A methionine in a surface loop is the landmark of this site on a bacterial Cupin type-2 domain-containing protein. Neighbouring loops add an isoleucine, several prolines and many charged side chains.

Target sequence: MTYKKAISGELSDTAEDGGGILCIRGPKTNRGWNGIRYKTGMSANNVGARRLSMNVAIVPPGAVAYAHSHIDFEVMLYILEGRVRHEYGMDLEKVMDNQAGDFIFIKPGVPHEVINLSDTQPVVAVVARSDASEWENIEDYPSKRRPA

Starting minibinder, 88 residues: QRRRRMSRANLEFIIRYLDAALAEAKSPEEREIYERLRAAYARILAREEGSDDAPYSPEDLEELRRLYREYASSPSSAVGRRLRRLRQ

The two are predicted to dock like this:
């Protein structure tokens, strides 16, 4: 589990249980991973999800989510704020720039790196994953920008 | 205990992706690791033909993780060559 040491803050919030609808009130920024901050969302660990998870990723100004792969789950993103560069492919050779309003689908196994090109504005995105556990099947991939 | 599954469409996609990477590979070492990755995905794809998805075990996942790490660590990879040049 290569990512546990990067996680900081609280790992989950208690869901308000309304008897068939569960709610996590007002997301908090309570953990970090790979240069990204995450507001607590929903997963197996708090709402008992079995098939998917959802949270909010914040890429601070000037930050990079260093190269990684989601080996066995799908990722969908909706960008709420900011502009971001995805470098992707088996040698990170492909580039896609994205902005607020974009929906992004990342296929399992595709290595990618996420770069906030702004020195002043964060990138904020909703992240959905086809894995209820959120973290377990992510593998680092070498990055031209990852410190040695 | 329920086995995890990958969709056939996603398996077919990553195999085609690796075939494209093989066509552009810069060294025998890159070709070998891409071939091993492709073979690992192909073994999963071959299971339970006719279903929309295929099962995989924790051992399959650990093999895939190991193969991604091996490529990342290869001294002959484009990334590894770049990192060595930056140290000079």
């Amino acid at each position: 589990m290569t990512y546990k040491k990067a996680i900081s803050g609280e790992l989950s919030d208690t869901a308000e249980d309304g008897g068939g609808i569960l709610c996590i009130r007002g997301p908090k920024t309570n953990r970090g991973w790979n240069g990204i901050r995450y507001k607590t969302g929903m997963s197996a660990n708090n709402v008992g999800a079995r098939r998917l998870s959802m949270n909010v990723a914040i890429v601070p100004p000037g930050a990079v989510a260093y190269a990684h792969s989601h080996i066995d789950f799908e990722v969908m993103l909706y960008i709420l704020e900011g502009r971001v560069r995805h470098e992707y492919g088996m040698d990170l050779e492909k580039v896609m720039d994205n902005q607020a309003g974009d929906f992004i689908f990342i296929k399992p196994g595709v290595p990618h790196e996420v770069i906030n090109l702004s020195d002043t504005q964060p990138v904020v995105a909703v992240v959905a994953r086809s894995d209820a556990s959120e973290w377990e099947n992510i593998e680092d991939y070498p990055s031209k920008r990852r410190p040695a | 205990q329920r086995r995890r599954r990958m969709s056939r469409a996603n398996l077919e996609f990553i195999i085609r992706y690796l075939d494209a990477a093989l066509a552009e590979a810069k060294s025998p070492e890159e070709r070998e690791i891409y071939e091993r990755l492709r073979a690992a995905y192909a073994r999963i794809l071959a299971r339970e033909e006719g279903s929309d998805d295929a099962p995989y075990s924790p051992e399959d996942l650990e093999e895939l993780r190991r193969l991604y790490r091996e490529y990342a660590s290869s001294p002959s990879s484009a990334v590894g060559r770049r990192l060595r040049r930056l140290r000079q």

All structures and shifts in binding described here are predictions, with nothing measured. Each round changes the binder that is the running best, and only improvements carry forward.

## Round 1

Binder Arg4 forms salt bridges with target Asp72 and Asp131, while binder Leu61 rests against target Ile71, Asp72 and Asn137. What does R4Y/L61N do?

Predicted affinity decreases. The tyrosine finds no steady partner and the asparagine only brushes the target, suggesting that lost charge pairing, lost nonpolar contact or both are responsible.

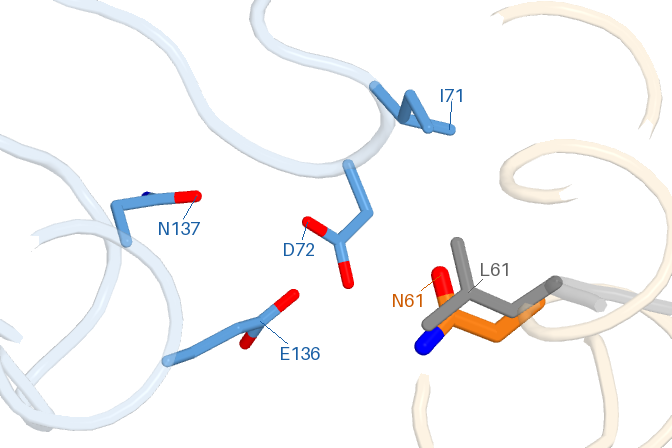
L61N near target Ile71 and Asp72, with the old side chain gray, the new orange and target residues blue. Here and below, any dashes link polar atoms that lie close in one sampled model; some don't hold up in repeat predictions, and the text doesn't count them.

## Round 2

Binder Ile14 lies against target Gly109, and binder Val79 against target Pro142. How does I14Y/V79L fare?

It is predicted to bind far worse. The binder cannot be placed reliably, so no contacts explain the drop. The bulky tyrosine may crowd the target's backbone.

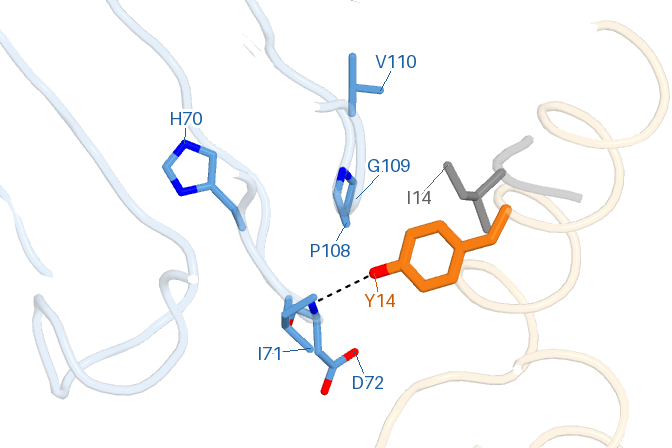
I14Y beside target Pro108, Gly109 and Val110.

## Round 3

Besides the salt bridges of Arg4, the binder has Phe13 on target Lys107, Leu37 grazing target Met90, and Arg82 on target Lys144. What follows from R4E/F13L/L37K/R82H?

Predicted affinity decreases sharply, again without a trustworthy placement. The cause cannot be traced to any one change.

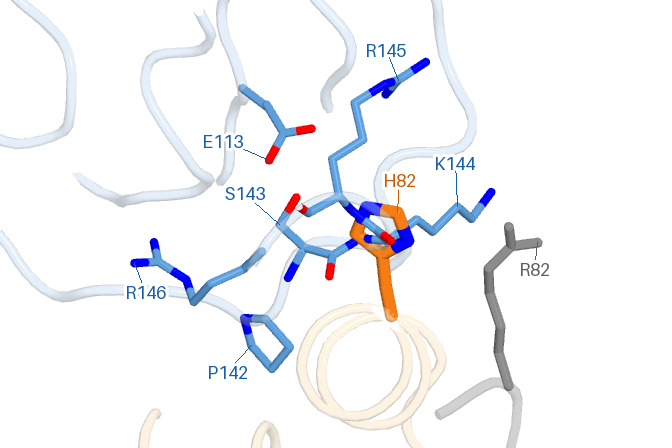
R82H laid onto the earlier design's pose, near target Ser143, Lys144 and Arg145.

## Round 4

Binder Tyr17 covers target Gly89, Met90 and Val110. Binder Arg65 touches target Ile71 and hydrogen-bonds to Asn137. What comes of Y17F/R65K?

Predicted affinity increases, making this the running best. Both replacements keep those contacts, and binder Val79 and Arg82 now reach target Leu92. Shedding a hydroxyl may suit the nonpolar patch, though the lysine could also contribute.

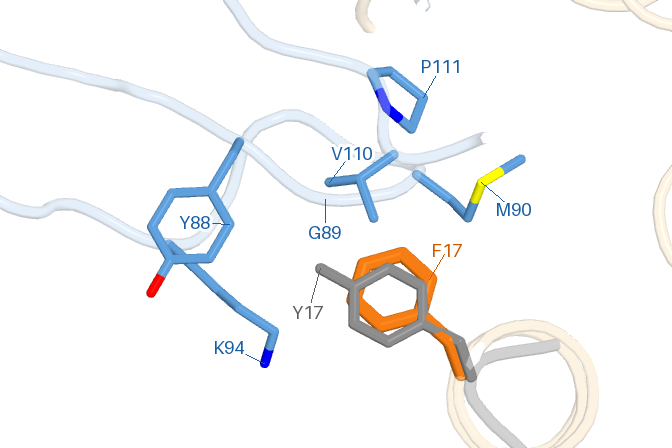
Y17F against target Gly89, Met90 and Val110.

## Round 5

Binder Arg4 and Leu61 both meet target Asp72, and binder Ala78 makes a backbone hydrogen bond to target Asp91. Binder Arg82 now pairs with target Glu87 and Glu113. What about R4Q/L61A/A78Q/R82K?

The set is expected to hurt badly. The lysine preserves its salt bridges, but binder Gln4 and Ala61 hardly reach the target, and binder Gln78 loses the hydrogen bond. Thinner contact around target Asp72 is one plausible cause.

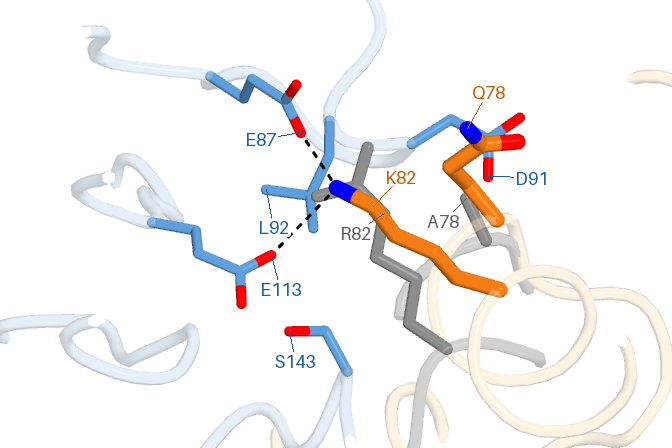
R82K and A78Q near target Glu87, Asp91 and Glu113.

## Round 6

Binder Leu64 leans on target Ile71, and binder Leu86 on target Tyr66. Where does L64I/L86A lead?

The variant is predicted to bind worse. The isoleucine holds its contact, but the alanine has no stable partner and binder Lys65 leaves target Ile71. Reduced nonpolar packing may account for this.

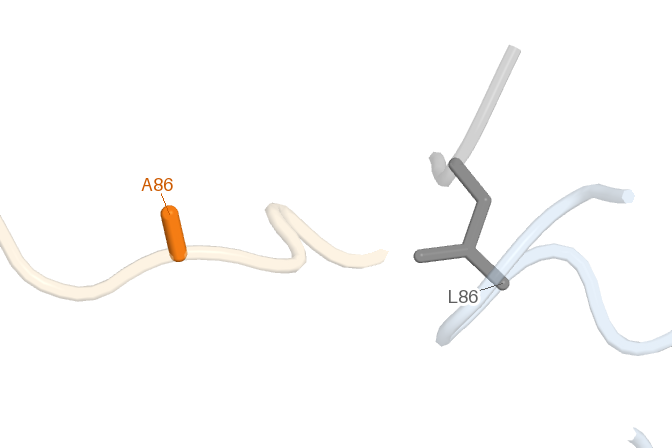
L86A, with the old binder laid onto the new pose and no target residue close enough to draw.

## Round 7

Neither Asp53 nor Ser73 of the binder has a lasting target contact. Does D53E/S73T matter?

Predicted affinity decreases. The threonine skims target Pro142, and binder Tyr71 and Val79 lose some packing. The effect may be indirect, as the changed residues' own contacts do not explain it.

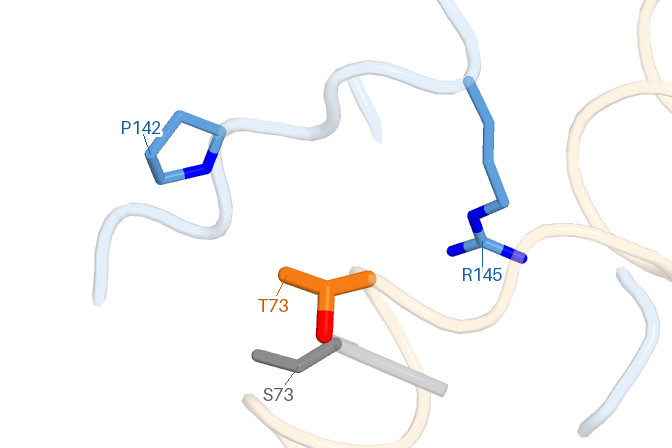
S73T near target Pro142 and Arg145.

## Round 8

Binder Ile14 sits on target Gly109, and binder Tyr34, in helix 2, on target Met90. What is the effect of I14M/Y34L?

The pair is expected to help and joins the running best. Both contacts persist, while binder Asn10 trades hydrogen bonds with target Glu74 and Lys107 for one to the backbone of target Pro108. A flexible methionine or a smaller leucine may let the helices settle more comfortably.

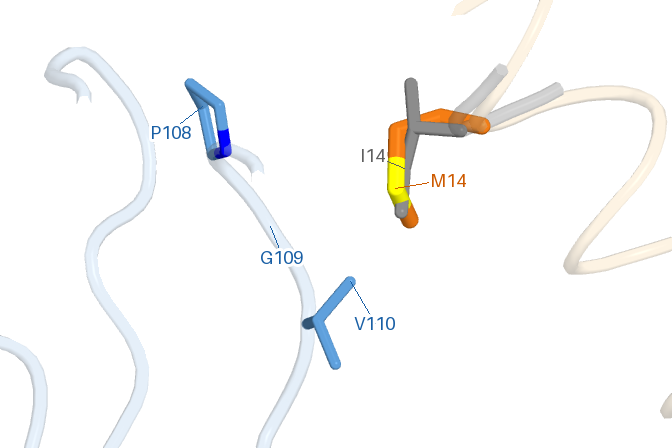
I14M beside target Pro108, Gly109 and Val110.

## Round 9

Binder Phe13 lies across target Lys107 and Val110, and binder Leu34 touches target Met90. How does F13W/L34K compare?

It is predicted to bind worse. Those contacts survive and the lysine adds a salt bridge to target Asp91, but binder Asn10 reverts to its earlier partners. The new bridge may not repay the cost of a larger ring or of a charge beside methionine.

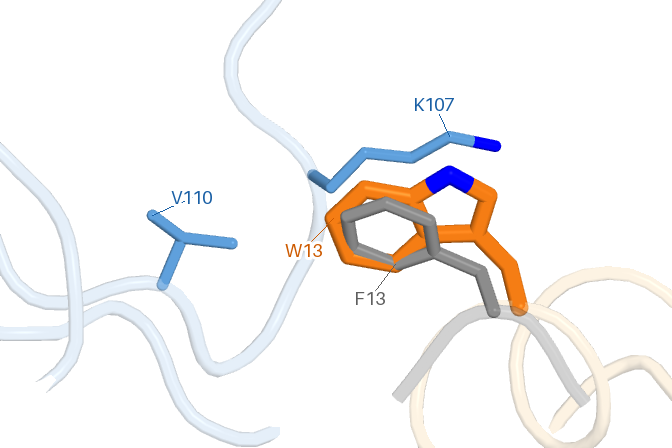
F13W against target Lys107 and Val110.

## Round 10

Binder Tyr68 nestles among target Ile71, Met90, Pro111 and Tyr141, hydrogen-bonding to the Gly109 backbone. The binder's Arg4 has its salt bridges, while its Leu37 and Tyr41 make only glancing contact. What happens with R4E/L37Y/Y41I/Y68S?

Predicted affinity is about unchanged, so the running best stays. The binder shifts, losing the position 4 bridges and most contact at position 68. Binder Tyr37 now presses on target Met90, which may compensate.

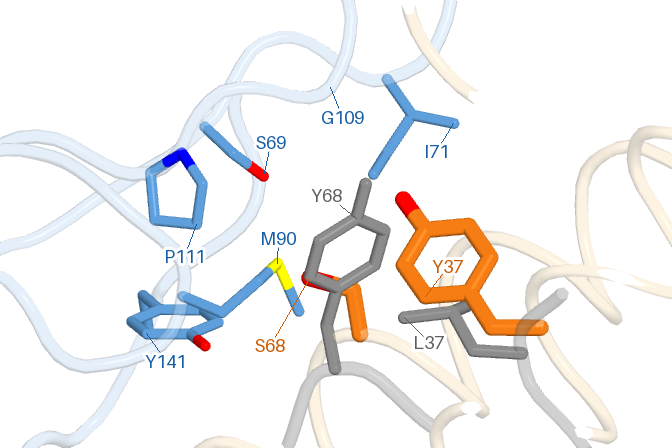
Y68S and L37Y among target Ile71, Met90, Gly109 and Tyr141.

## Round 11

Binder Phe17 covers target Gly89, Met90 and Val110. Binder Tyr41 grazes target Ile71, while binder Leu83 and Leu86 skim the target's C-terminal loop. What does F17E/Y41F/L83Y/L86A bring?

Predicted affinity increases, and all four changes carry forward. In a shifted pose, binder Glu17 forms a salt bridge with target Lys94 despite nearby Glu93, and binder Tyr83 lies against target Arg145 and Arg146. The other two lack steady partners. The new contacts may outweigh the lost packing on target Met90.

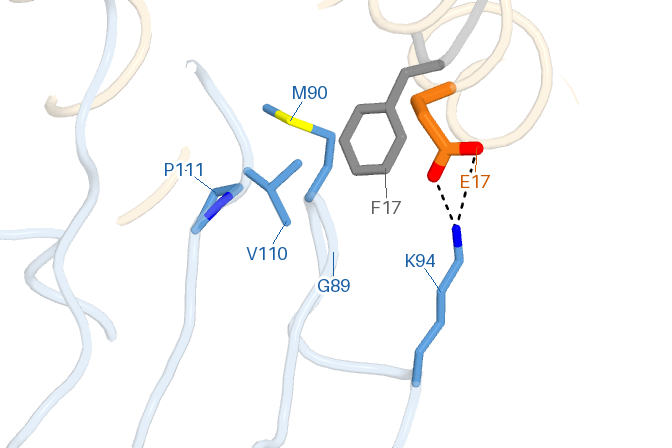
F17E near target Met90, Lys94 and Val110.

## Round 12

Binder Val79 touches target Asp91 and Ser143, and binder Tyr83 rests on target Arg145 and Arg146. What results from V79L/Y83L?

Predicted binding stays about level, and the pair is not kept. Neither leucine holds the target, but binder Lys26 gains a salt bridge to target Asp91. Either that compensates or the lost contacts contribute little.

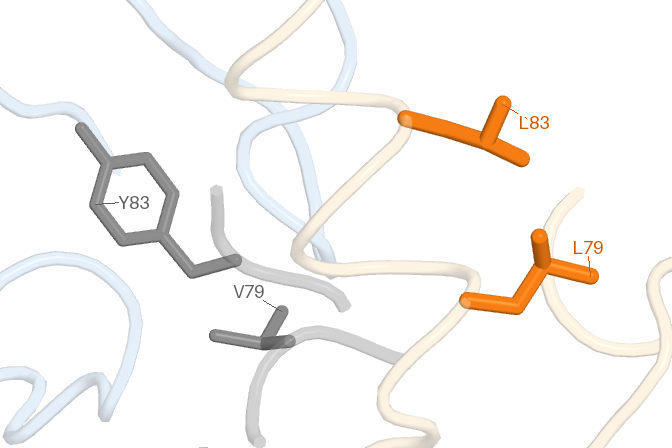
Y83L and V79L, with the old binder laid onto the new pose and no target residue within drawing range.

## Round 13

Binder Glu17 pairs with target Lys94, and binder Tyr83 meets target Arg145 and Arg146. The binder's Ser73 brushes target Pro142, and its Phe41 has no steady partner. How does E17Y/F41Y/S73T/Y83W turn out?

It is expected to hurt. The binder moves, its Tyr17 returns to the target's Met90 patch, and its Trp83 only grazes target Ser143. The regained packing seems not to cover the loss of the salt bridge and arginine contacts.

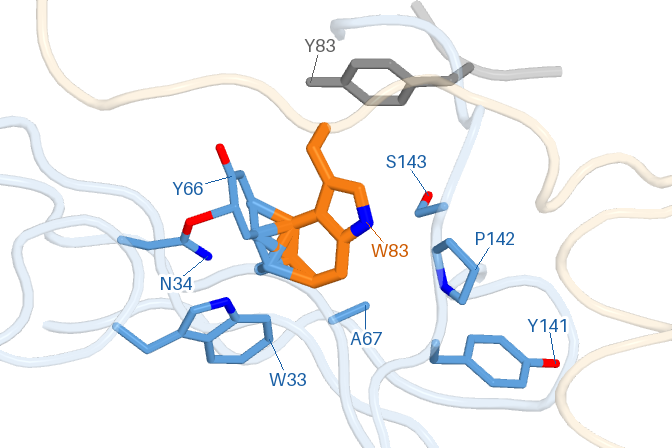
Y83W near target Tyr141, Pro142 and Ser143, with the old binder laid onto the new pose.

## Round 14

Binder Asn10 bonds to the target's Pro108 backbone, and binder Leu61 touches target Ile71 and Asp72. In the binder's tail, Arg85 skims target Arg146 and Arg87 pairs with target Asp119. What does N10I/L61I/R85D/R87M do?

Predicted affinity decreases. Nonpolar side chains at positions 10 and 87 cannot supply the hydrogen bond or salt bridge, and either loss could contribute.

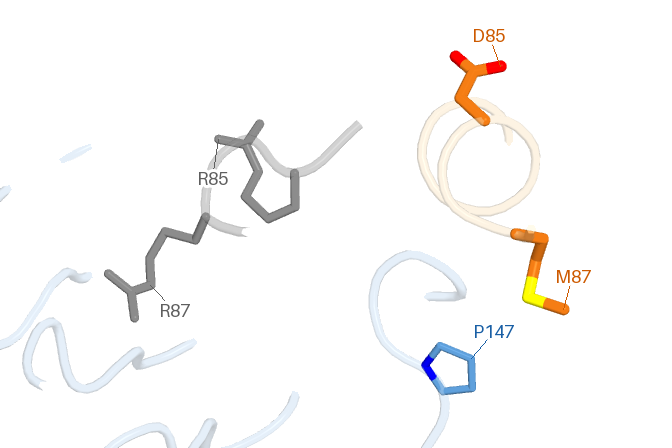
R87M and R85D near target Pro147, with the old binder laid onto the new pose.

## Round 15

Binder Leu61 spans target Ile71 and Asp72, while binder Arg69 pairs with target Glu139 and touches Pro142. What about L61I/R69K?

Predicted affinity holds roughly steady, leaving the running best in place. The lysine keeps both contacts, probably because it is also long and positive, and the isoleucine retains target Asp72. This suggests that L61I is not the main problem in round 14.

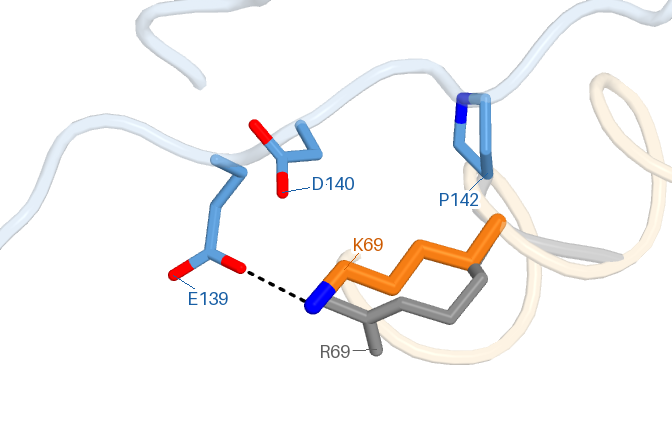
R69K beside target Glu139 and Pro142.

## Round 16

Binder Phe13 lies on target Lys107 and Val110, binder Leu61 and Tyr68 share target Ile71, and binder Ser73 grazes target Pro142. Where does F13M/L61F/Y68S/S73F lead?

The variant is predicted to bind far worse. The methionine keeps its partners, but the pose moves and binder Ser68 gives up the tyrosine's broad packing and hydrogen bond. Since round 10 tolerates Y68S, its cost probably depends on the surrounding residues.

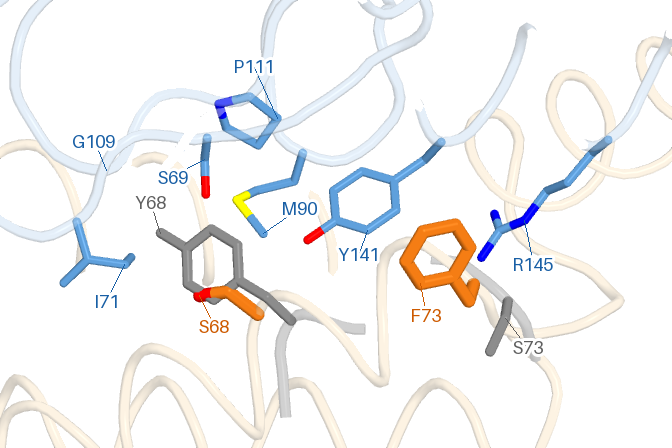
Y68S and S73F near target Ile71, Gly109, Tyr141 and Arg145.

## Round 17

Binder Arg69 bridges to target Glu139, while binder Tyr71 touches target Met90 and hydrogen-bonds to Asp91. How does R69F/Y71R fare?

The pair is expected to hurt. Binder Arg71 pairs with target Asp91 but leaves Met90, and binder Phe69 keeps only target Pro142. The binder also shifts, so one new salt bridge apparently fails to offset several losses.

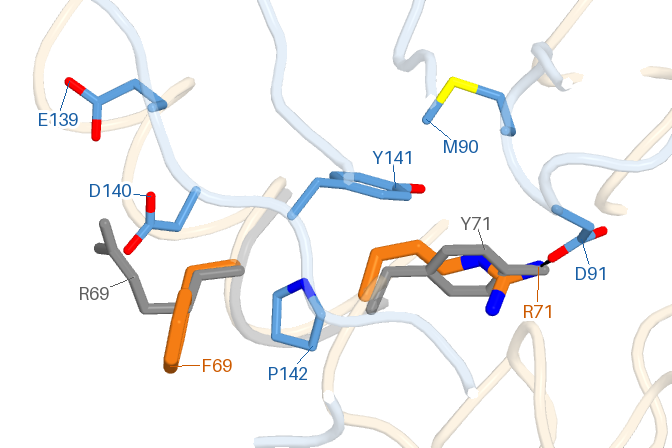
Y71R and R69F near target Met90, Asp91, Glu139 and Pro142.

## Round 18

Binder Asn10 hydrogen-bonds to the target's Pro108 backbone, and binder Leu61 rests on target Ile71 and Asp72. What follows from N10E/L61F?

Predicted affinity decreases steeply. The glutamate cannot donate that bond and sits near the like charge of target Glu74. The phenylalanine keeps both partners, but its bulk may disturb the fit, as the pose shifts here and in round 16.

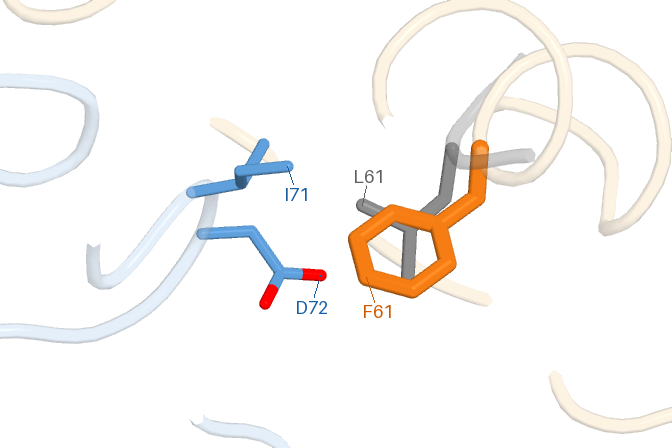
L61F against target Ile71 and Asp72.

## Round 19

Binder Met14 touches target Gly109, and binder Ala72 sits against target Tyr141 and Pro142. What comes of M14L/A72L?

It is predicted to bind much worse. Binder Leu14 keeps its contact, but binder Leu72 moves to target Pro111 as the pose shifts. Leucine may be too large for the alanine's place.

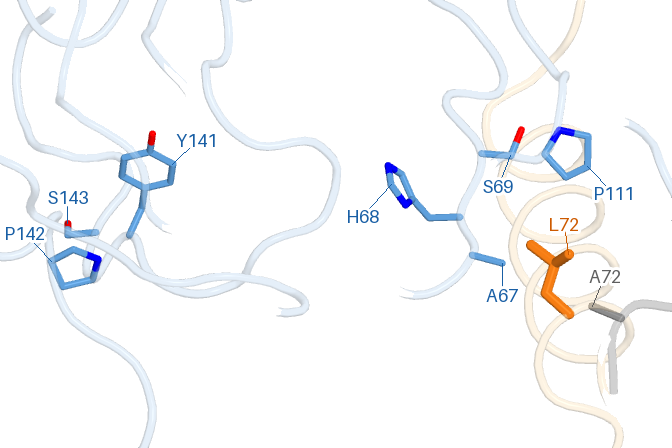
A72L among target Pro111, Tyr141 and Pro142.

## The overall best

The design from round 11 is predicted to bind far better than the start, with a confidently modelled interface. It carries I14M/Y17E/Y34L/Y41F/R65K/L83Y/L86A.

Final sequence: QRRRRMSRANLEFMIRELDAALAEAKSPEEREILERLRAAFARILAREEGSDDAPYSPEDLEELKRLYREYASSPSSAVGRRYRRARQ

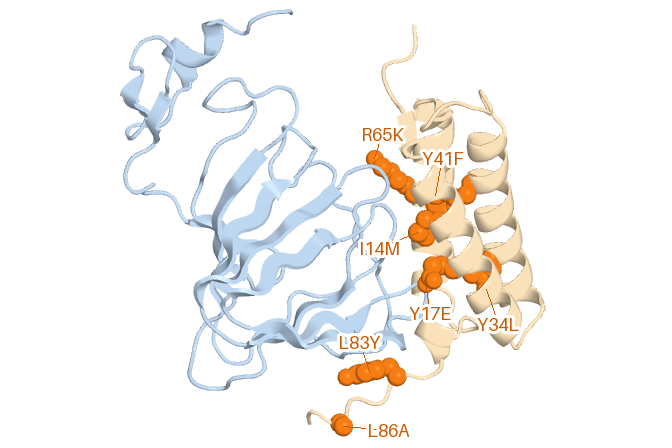
The final complex, with the target pale blue, the binder pale orange and side chains that differ from the start as orange spheres.

## What this target wants

No round tests a change alone, so these preferences are inferences. Binder helix 3 carries much of the interface. There the predictions favor medium aliphatic side chains at 61 and 64, by target Ile71, and positive charges at 65 and 69, facing target Glu139. They also favor tyrosines at 68 and 71, which combine packing with hydrogen bonds, and a small residue at 72.

On binder helix 1, they favor a neutral hydrogen-bond donor at 10, phenylalanine at 13, methionine at 14 and a glutamate at 17 that reaches target Lys94. Binder Leu18, never varied, covers target Met90. The binder's tail contacts at 79 and 83 appear more replaceable.

The predictions argue against aromatic bulk at binder positions 14 and 61, a small or polar residue at 61, leucine at 72, and an acid at 10 beside target Glu74.